# Reading a nanobody interface on fol3, substitution by substitution

The target is fol3, a putative dihydrofolate synthetase from leotiomyceta fungi. Its binding site spans helices, loops and a strand.

Target sequence: MIELGLARVGQLLKHTPLPWRAIHVAGTNGKGSICAAAAQMLHRAGIPHGRFTSPHLVDRWDCISINEQPVAESVFREVEHLVQGRNEREGINATEFELLTATAFELFTRAQIEIGVIETGMGGRLDATNVLQQPLVTVICKIGLDHQAFLGDTIEKIAFEKAGILKPGVPCVVEGTNSPSVIEMETLW

Starting nanobody, 125 residues: QVQLVESGGGLVQAGGSLRLACIASGRTFDPQYLAWFRQAPGKEREFVAAIQVYTEETYYGESVKGRFTISRDNAKNTVYLQMNRLKPEDTAVYFCAASETTRKGTRRPSDYDFWGQGTQVTVSS

Modelled complex:
């Protein structure tokens, strides 16, 4: 039986509407470059957007941008405190990444972005960002060995986990330099 | 109900400073931009400054750039206008404004949904 890996972030966000749509990016290498390129296109088009990347460089809030400007520290801490309060009151026991993800998504909803450029933290299928239901498009970058203790010890097992961001009826873009078995797996969705 | 309440206006000599405050309140109040406008007698409201609530990016009218500073205190739901090197031309009623959407511009009165009653600033020679 697969444990529900998204229940905690779902509960953190149960009263937070997510009216914005996402460009959702998974993969081993190239996620950040794809996210940056997508965000620049949205920025030049004047489309209100958020960008959620990982890992953070210096501070937790440096991974959260609105219209390519970092969220203000004081605003991040206020919303983080609110999300942490939900976690404590309801006994959710969310991970740090689940809390950060919920904080980012709350900020995006409050800031009224239209499109979120969302980078997965680890894997895809059970990654906290996969609480997203109907993204505009999903992107699978180059698949390689990463996080093997959690995602598996073969390219095929890791590709299966990252394919978990694919959704029926949602366009998918897969990096063409992936192996044939990876491309076949990602395109069967 | 959304309410914006300004304070800090008054009489000041040219070259002096004033700090305006605007306290924003409302049960479901979730602004995207907070701004200051001013209106001198016989003139239309003029954009002074704006701040984006989530990033704190700031915008200034050309006549005040370098002299005025907009800032925000999240914990107090307050936006400030620090006005330095005041000139008689700065004499006006200063209004706090708020916008709840991102689809409008930031510099026109029509871009803002809520307004305070205004506070008088008078700069004497």
């Amino acid at each position: 039986m697969i444990e529900l890996g998204l229940a905690r972030v779902g509960q953190l966000l149960k009263h937070t509407p997510l009216p914005w749509r996402a460009i959702h990016v998974a993969g081993t290498n190239g996620k950040g470059s794809i996210c940056a390129a997508a965000a620049q296109m949205l920025h030049r088009a004047g489309i209100p957007h958020g960008r959620f990347t990982s890992p953070h460089l210096v501070d937790r809030w440096d991974c959260i941008s609105i219209n390519e400007q970092p969220v203000a520290e004081s605003v991040f801490r206020e919303v983080e405190h609110l999300v942490q309060g939900r976690n404590e009151r309801e006994g959710i026991n969310a991970t740090e990444f689940e809390l950060l993800t919920a904080t980012a998504f709350e900020l995006f909803t409050r800031a009224q972005i239209e499109i979120g450029v969302i980078e997965t933290g680890m894997g895809g299928r059970l990654d906290a960002t996969n609480v997203l239901q109907q993204p505009l498009v999903t992107v699978i970058c180059k698949i390689g060995l990463d996080h093997q203790a959690f995602l598996g010890d073969t390219i095929e097992k890791i590709a299966f986990e990252k394919a978990g961001i694919l959704k029926p009826g949602v366009p998918c873009v897969v990096e063409g330099t992936n192996s044939p078995s990876v491309i076949e797996m990602e395109t069967l969705w | 109900q959304v309410q914006l309440v300004e304070s800090g206006g008054g009489l000041v000599q040219a070259g002096g400073s004033l700090r305006l405050a605007c306290i924003a309140s409302g049960r479901t109040f979730d602004p995207q931009y907070l701004a200051w406008f001013r209106q001198a007698p016989g003139k239309e409201r003029e954009f002074v400054a704006a701040i984006q609530v989530y990033t704190e990016e700031t915008y200034y009218g050309e006549s005040v750039k370098g002299r005025f500073t907009i800032s925000r205190d999240n914990a107090k739901n307050t936006v400030y206008l620090q006005m330095n090197r005041l000139k008689p031309e700065d004499t006006a009623v200063y209004f706090c404004a708020a916008s709840e959407t991102t689809r409008k511009g930031t510099r026109r009165p029509s871009d803002y949904d809520f307004w305070g009653q205004g506070t008088q600033v008078t700069v004497s020679s």

The site includes two target stretches, Ile66 to Glu78 and Leu107 to Glu114, which the nanobody meets with its binding loops CDR1, CDR2 and CDR3. Numbering is sequential along each chain, not by an antibody scheme.

Every complex here is modeled, so structures and binding outcomes alike are predictions, not measurements. Each mutant is made from, and compared with, the best nanobody so far, called the template.

## 1. Position 52

Gln52, in CDR2, has no steady contact with the target. What happens with phenylalanine in its place?

Result: The substitution is expected to enhance affinity, and this mutant becomes the template. Phe52 packs against target Ile66, probably burying nonpolar surface that polar glutamine leaves unused.

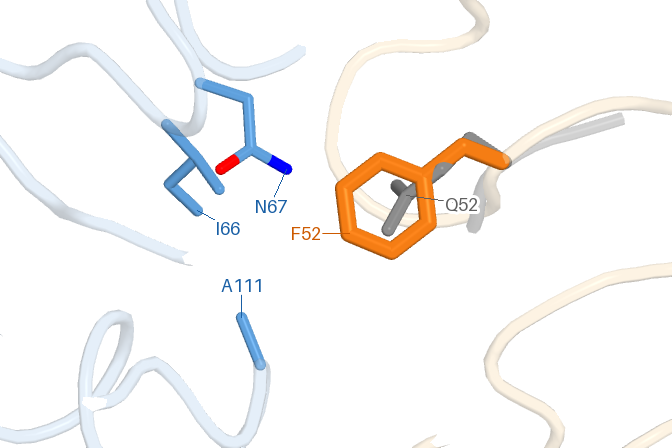
Phenylalanine (new, orange) in place of Gln52 (old, gray), with target Ile66, Asn67 and Ala111 (blue). The close-ups each come from a single predicted structure, whose polar contacts are dashed; a bond that most other predictions lack is treated as absent in the text.

## 2. Positions 56 and 102

Glu56 in CDR2 rests on target Ala72, while the backbone of Thr102 in CDR3 hydrogen-bonds to target Gln112. How does a mutant fare with phenylalanine in place of Glu56 and proline in place of Thr102?

Result: It is more likely to bind, by the model, and both substitutions are kept. Phe56 covers target Ala72 and Val75, a nonpolar patch that plausibly prefers a ring to a charge. Pro102 trades the hydrogen bond for packing on Gln112. The nanobody's Tyr54 and Arg103 also gain packing on target Ile66 and Glu114, respectively. Neither substitution can be credited alone.

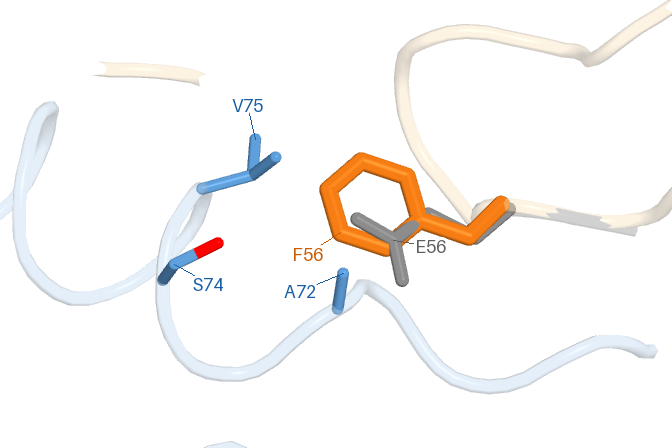
Phenylalanine in place of Glu56, beside target Ala72, Ser74 and Val75.

## 3. Position 102

Pro102 packs on target Gln112. What does glutamate do here?

Result: It is predicted to be deleterious, so proline stays. Glu102 touches target Pro48 and makes a backbone hydrogen bond to Gln112, and the nanobody's Lys76 pairs with target Glu78. However, its Arg103 loses both packing and a salt bridge with target Glu114. The added negative charge may disturb that pair.

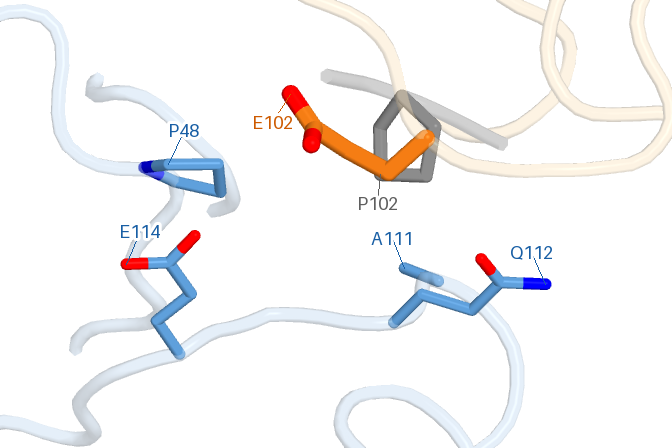
Glutamate in place of Pro102, near target Pro48, Gln112 and Glu114.

## 4. Positions 30 and 54

Asp30 in CDR1 has no steady target contact. Tyr54 in CDR2 packs on target Ile66, Val75, Arg110 and Ala111, and hydrogen-bonds to the backbones of Ala72 and Arg110. What follows from serine in place of Asp30 and tryptophan in place of Tyr54?

Result: The pair is expected to enhance affinity and joins the template. Trp54 gives up the bond to Arg110, keeps the other contacts and reaches target Leu107. Ser30 makes no steady contact, but removing a charge could still matter, so the gain cannot be assigned to the larger ring.

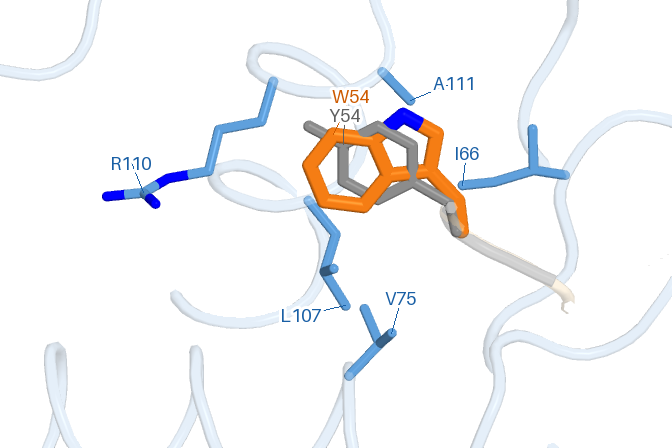
Tryptophan in place of Tyr54, among target Ile66, Val75, Leu107, Arg110 and Ala111.

## 5. Position 55

Thr55 in CDR2 lies against target Gln69 and Pro70. Valine is nearly the same shape, so how do they compare?

Result: Valine is expected to reduce affinity sharply, and threonine stays. Val55 loses Pro70, and neighboring Phe56 loses target Val75. Threonine's hydroxyl may help hold the loop in shape.

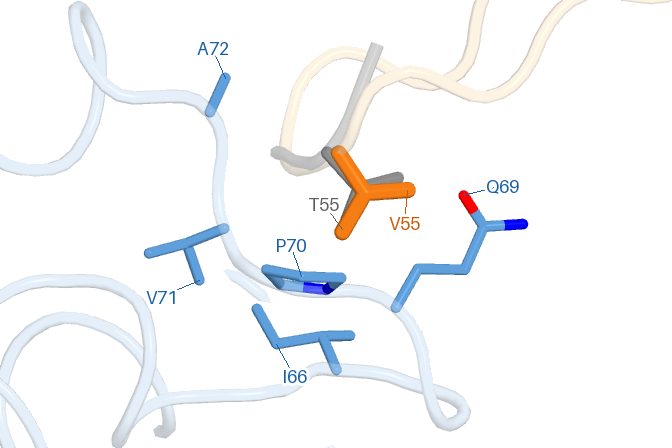
Valine in place of Thr55, beside target Gln69 and Pro70.

## 6. Positions 53 and 56

In CDR2, Val53 only grazes target Val75, while Phe56 covers it and Ala72. What about alanine in place of Val53 and leucine in place of Phe56?

Result: By the model, this mutant is less likely to bind, and the template stands. Ala53 still grazes Val75, but Leu56 packs only on Ala72, and the nanobody's Gln32 loses its packing on target Gln112. Leucine may lack the reach, though either substitution could contribute.

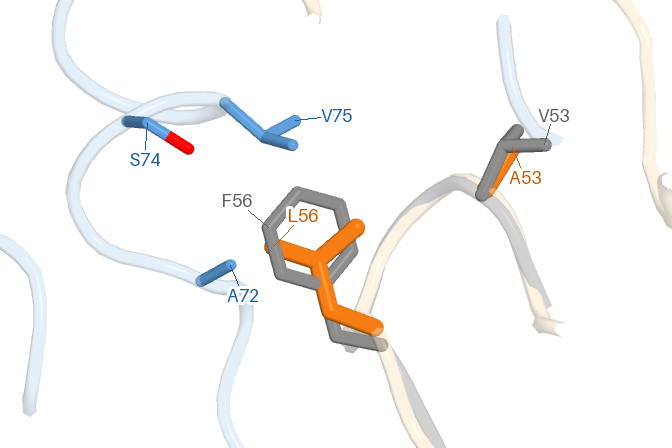
Leucine in place of Phe56 and alanine in place of Val53, near target Ala72 and Val75.

## 7. Positions 54 and 55

Trp54 lies in the hollow around target Ile66, Val75 and Ala111, and Thr55 touches target Gln69 and Pro70. How does valine in place of Trp54, with methionine in place of Thr55, compare?

Result: The combination is predicted to be strongly deleterious and is dropped. The model cannot place this mutant reliably, so its contacts are unknown. Valine may underfill the hollow, or methionine may crowd its surroundings.

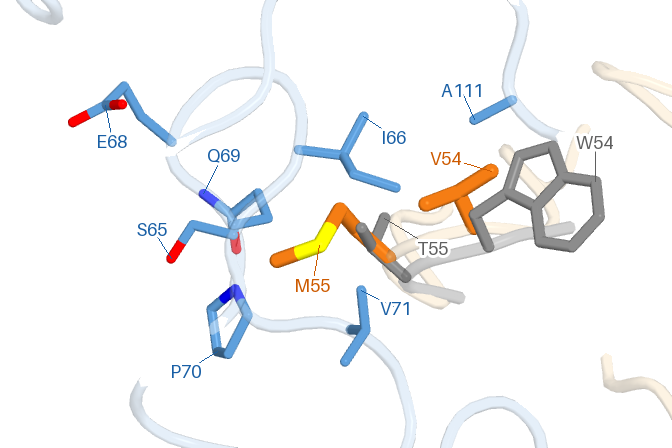
Valine in place of Trp54 and methionine in place of Thr55, overlaid on the template's pose near target Ile66, Gln69, Pro70 and Ala111.

## 8. Positions 52 and 55

Phe52 packs on target Ile66, and Thr55 on target Gln69 and Pro70. What comes of methionine in place of Phe52 and asparagine in place of Thr55?

Result: Binding is far less likely, by the model, and neither is kept. Met52 merely brushes target Ile66 and Asn67. Asn55 gains hydrogen bonds with Gln69 and the Ile66 backbone but leaves Pro70. The nanobody's Trp54 loses target Leu107, and its Glu100 loses a backbone bond to target Gln112. The new bonds apparently cannot offset these losses.

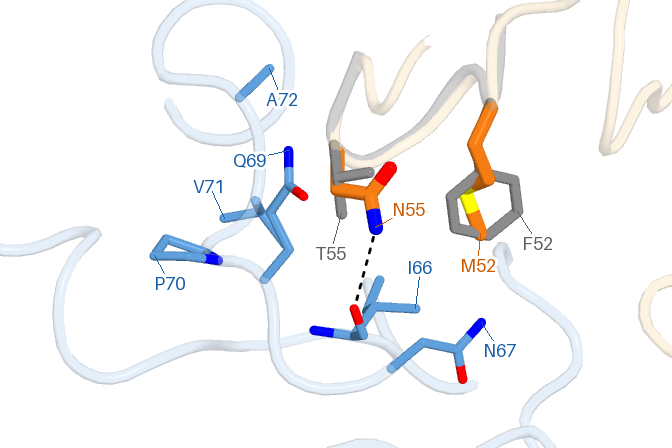
Asparagine in place of Thr55 and methionine in place of Phe52, near target Ile66, Asn67, Gln69 and Pro70.

## 9. Positions 55 and 103

Thr55 touches target Gln69 and Pro70, while Arg103 in CDR3 packs and forms a salt bridge with target Glu114. What if we put tyrosine in place of Thr55 and lysine in place of Arg103?

Result: The pair is expected to reduce affinity greatly, leaving the template unchanged. No dependable pose emerges. Lysine preserves the charge, so tyrosine's bulk is a plausible cause, though an unproven one.

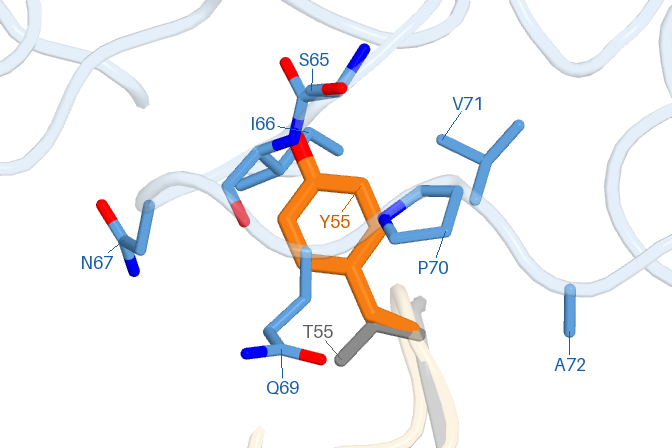
Tyrosine in place of Thr55, overlaid on the template's pose near target Ile66, Gln69 and Pro70.

## 10. Position 57

Glu57 in CDR2 packs on target Gln69. What does shorter, uncharged asparagine do?

Result: The prediction is deleterious, so glutamate remains. Asn57 still touches Gln69, while the nanobody's Gln32 loses its packing on target Gln112. The local contacts offer no clear explanation.

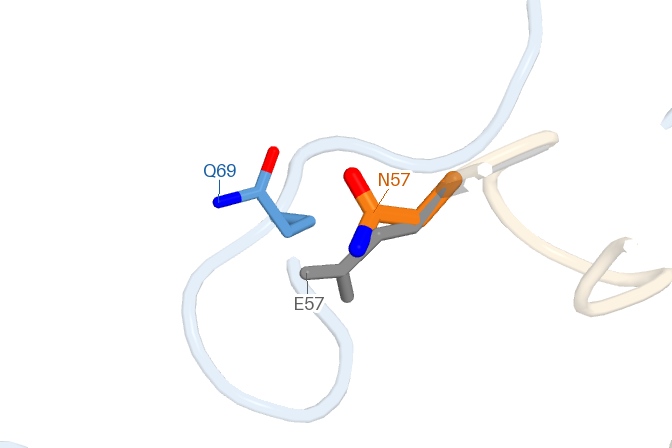
Asparagine in place of Glu57, beside target Gln69.

## 11. Positions 54 and 56

Trp54 reaches across the hollow to target Leu107, and Phe56 covers target Ala72 and Val75. What happens on returning to tyrosine in place of Trp54 and glutamate in place of Phe56?

Result: This mutant is expected to have reduced affinity and is set aside. Tyr54 loses Leu107 but regains its bond to the target's Arg110 backbone. Glu56 loses Val75 with nothing in return, making it the likelier cause.

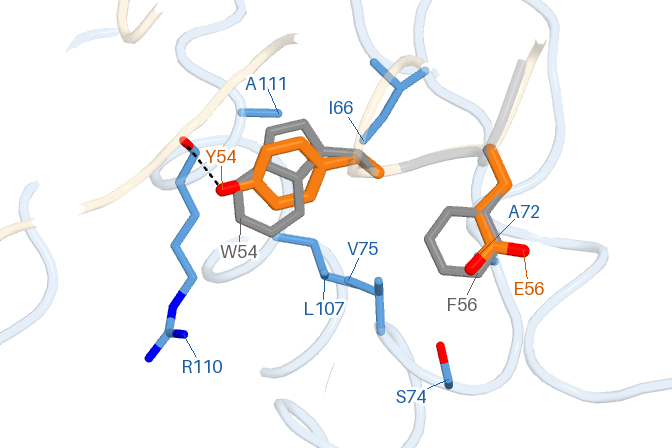
Tyrosine in place of Trp54 and glutamate in place of Phe56, near target Ala72, Val75, Leu107 and Arg110.

## 12. Positions 54 and 102

Trp54's contacts include target Leu107, and Pro102 packs on target Gln112. How does tyrosine in place of Trp54 fare alongside serine in place of Pro102?

Result: The pair is predicted to be neutral, and the template stays. Tyr54 again exchanges Leu107 for the bond to target Arg110, while Ser102 hydrogen-bonds with Gln112. Polar bonds may be compensating for lost packing.

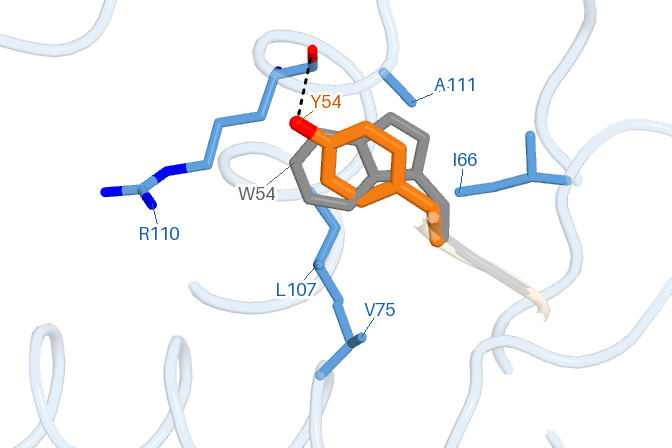
Tyrosine in place of Trp54, among target Ile66, Val75, Leu107, Arg110 and Ala111.

## 13. Positions 32 and 56

Gln32 in CDR1 hydrogen-bonds to the target's Arg110 backbone and packs on its Ala111 and Gln112. Phe56 covers target Ala72 and Val75. What about glutamate in place of Gln32 and leucine in place of Phe56?

Result: The mutant is much less likely to bind, by the model, and is discarded. Glu32 makes only a hydrogen bond to Gln112, and Leu56 again misses Val75. Unlike glutamine, charged glutamate cannot donate a hydrogen bond to a backbone carbonyl, which may explain part of the drop.

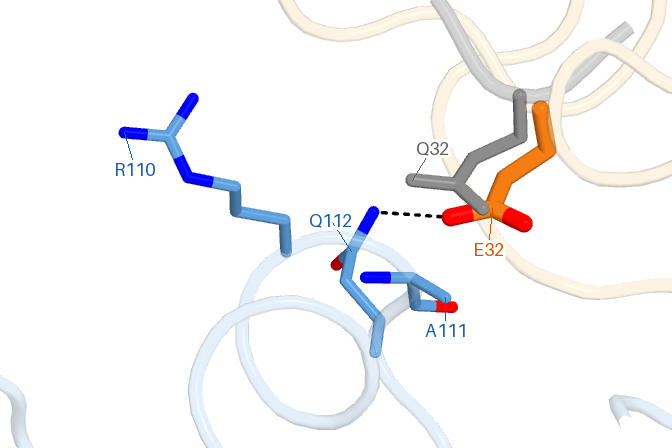
Glutamate in place of Gln32, near target Arg110, Ala111 and Gln112.

## 14. Position 102

Pro102 rests on target Gln112. What does serine do on its own?

Result: Expected affinity is essentially unchanged, and proline stays. Ser102 replaces the packing with a backbone hydrogen bond to Gln112, apparently an even trade. Since mutant 12 adds only Tyr54 to this, tyrosine and tryptophan seem comparable at 54, at least alongside Ser102.

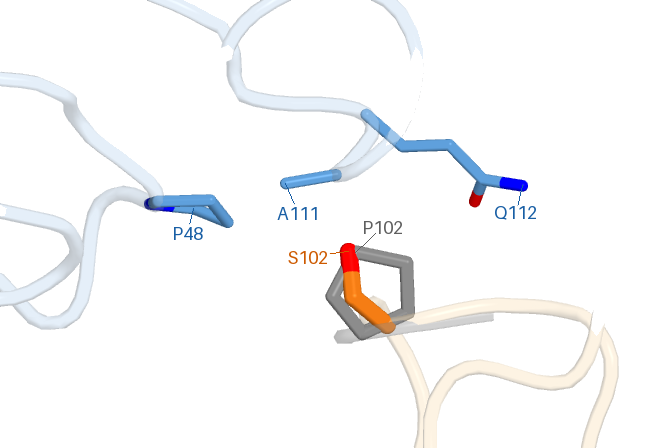
Serine in place of Pro102, near target Pro48, Ala111 and Gln112.

## 15. Position 56

Phe56 spans target Ala72 and Val75. How does valine, also nonpolar, compare?

Result: A large loss of affinity is predicted, so phenylalanine remains. Val56 touches only Ala72, and neighboring Thr55 loses target Pro70. Like leucine and glutamate, valine misses Val75, suggesting that being nonpolar is not enough without the ring's reach.

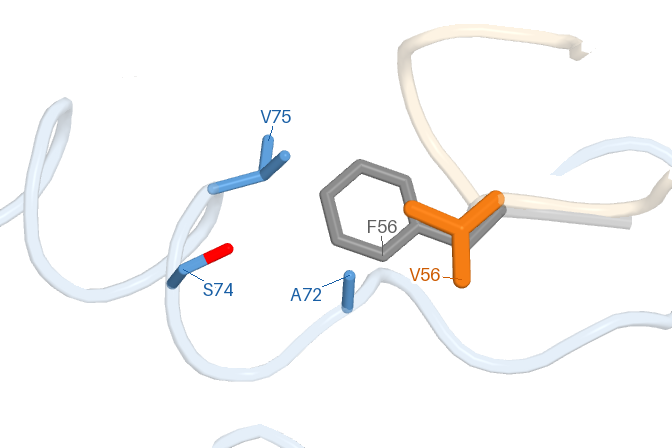
Valine in place of Phe56, beside target Ala72, Ser74 and Val75.

## What does this target want from a binder?

The best design is mutant 4, carrying Ser30, Phe52, Trp54, Phe56 and Pro102. It has a confidently modeled interface and is predicted to be far more likely to bind than the starting nanobody.

Final sequence: QVQLVESGGGLVQAGGSLRLACIASGRTFSPQYLAWFRQAPGKEREFVAAIFVWTFETYYGESVKGRFTISRDNAKNTVYLQMNRLKPEDTAVYFCAASETPRKGTRRPSDYDFWGQGTQVTVSS

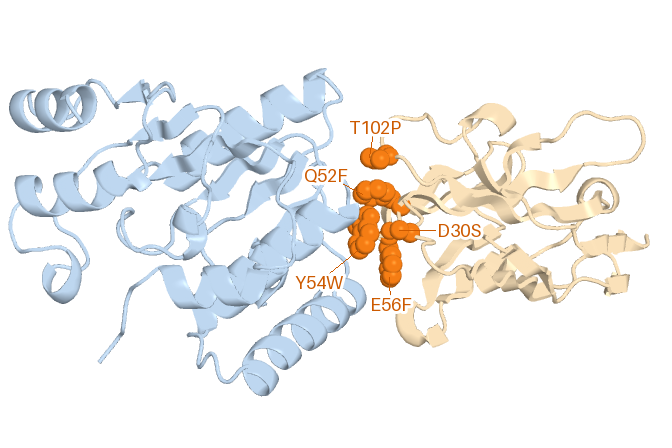
The final complex, with the target pale blue, the nanobody pale orange and side chains that differ from the start as orange spheres.

The predictions favor an aromatic CDR2: phenylalanine at 52 against target Ile66, tryptophan or tyrosine at 54 in the hollow, and phenylalanine at 56 across target Ala72 and Val75. They also favor keeping Thr55 and Glu57 against target Gln69.

At the other stretch, the favored design has Gln32 bonded to the target's Arg110 backbone and Arg103 paired with target Glu114, although neither nanobody residue is changed in isolation. The backbone of Glu100 bonds to target Gln112, and proline or serine suits position 102.

The predictions argue against glutamate at 102, smaller side chains at 56 and replacing Thr55, even with look-alike valine.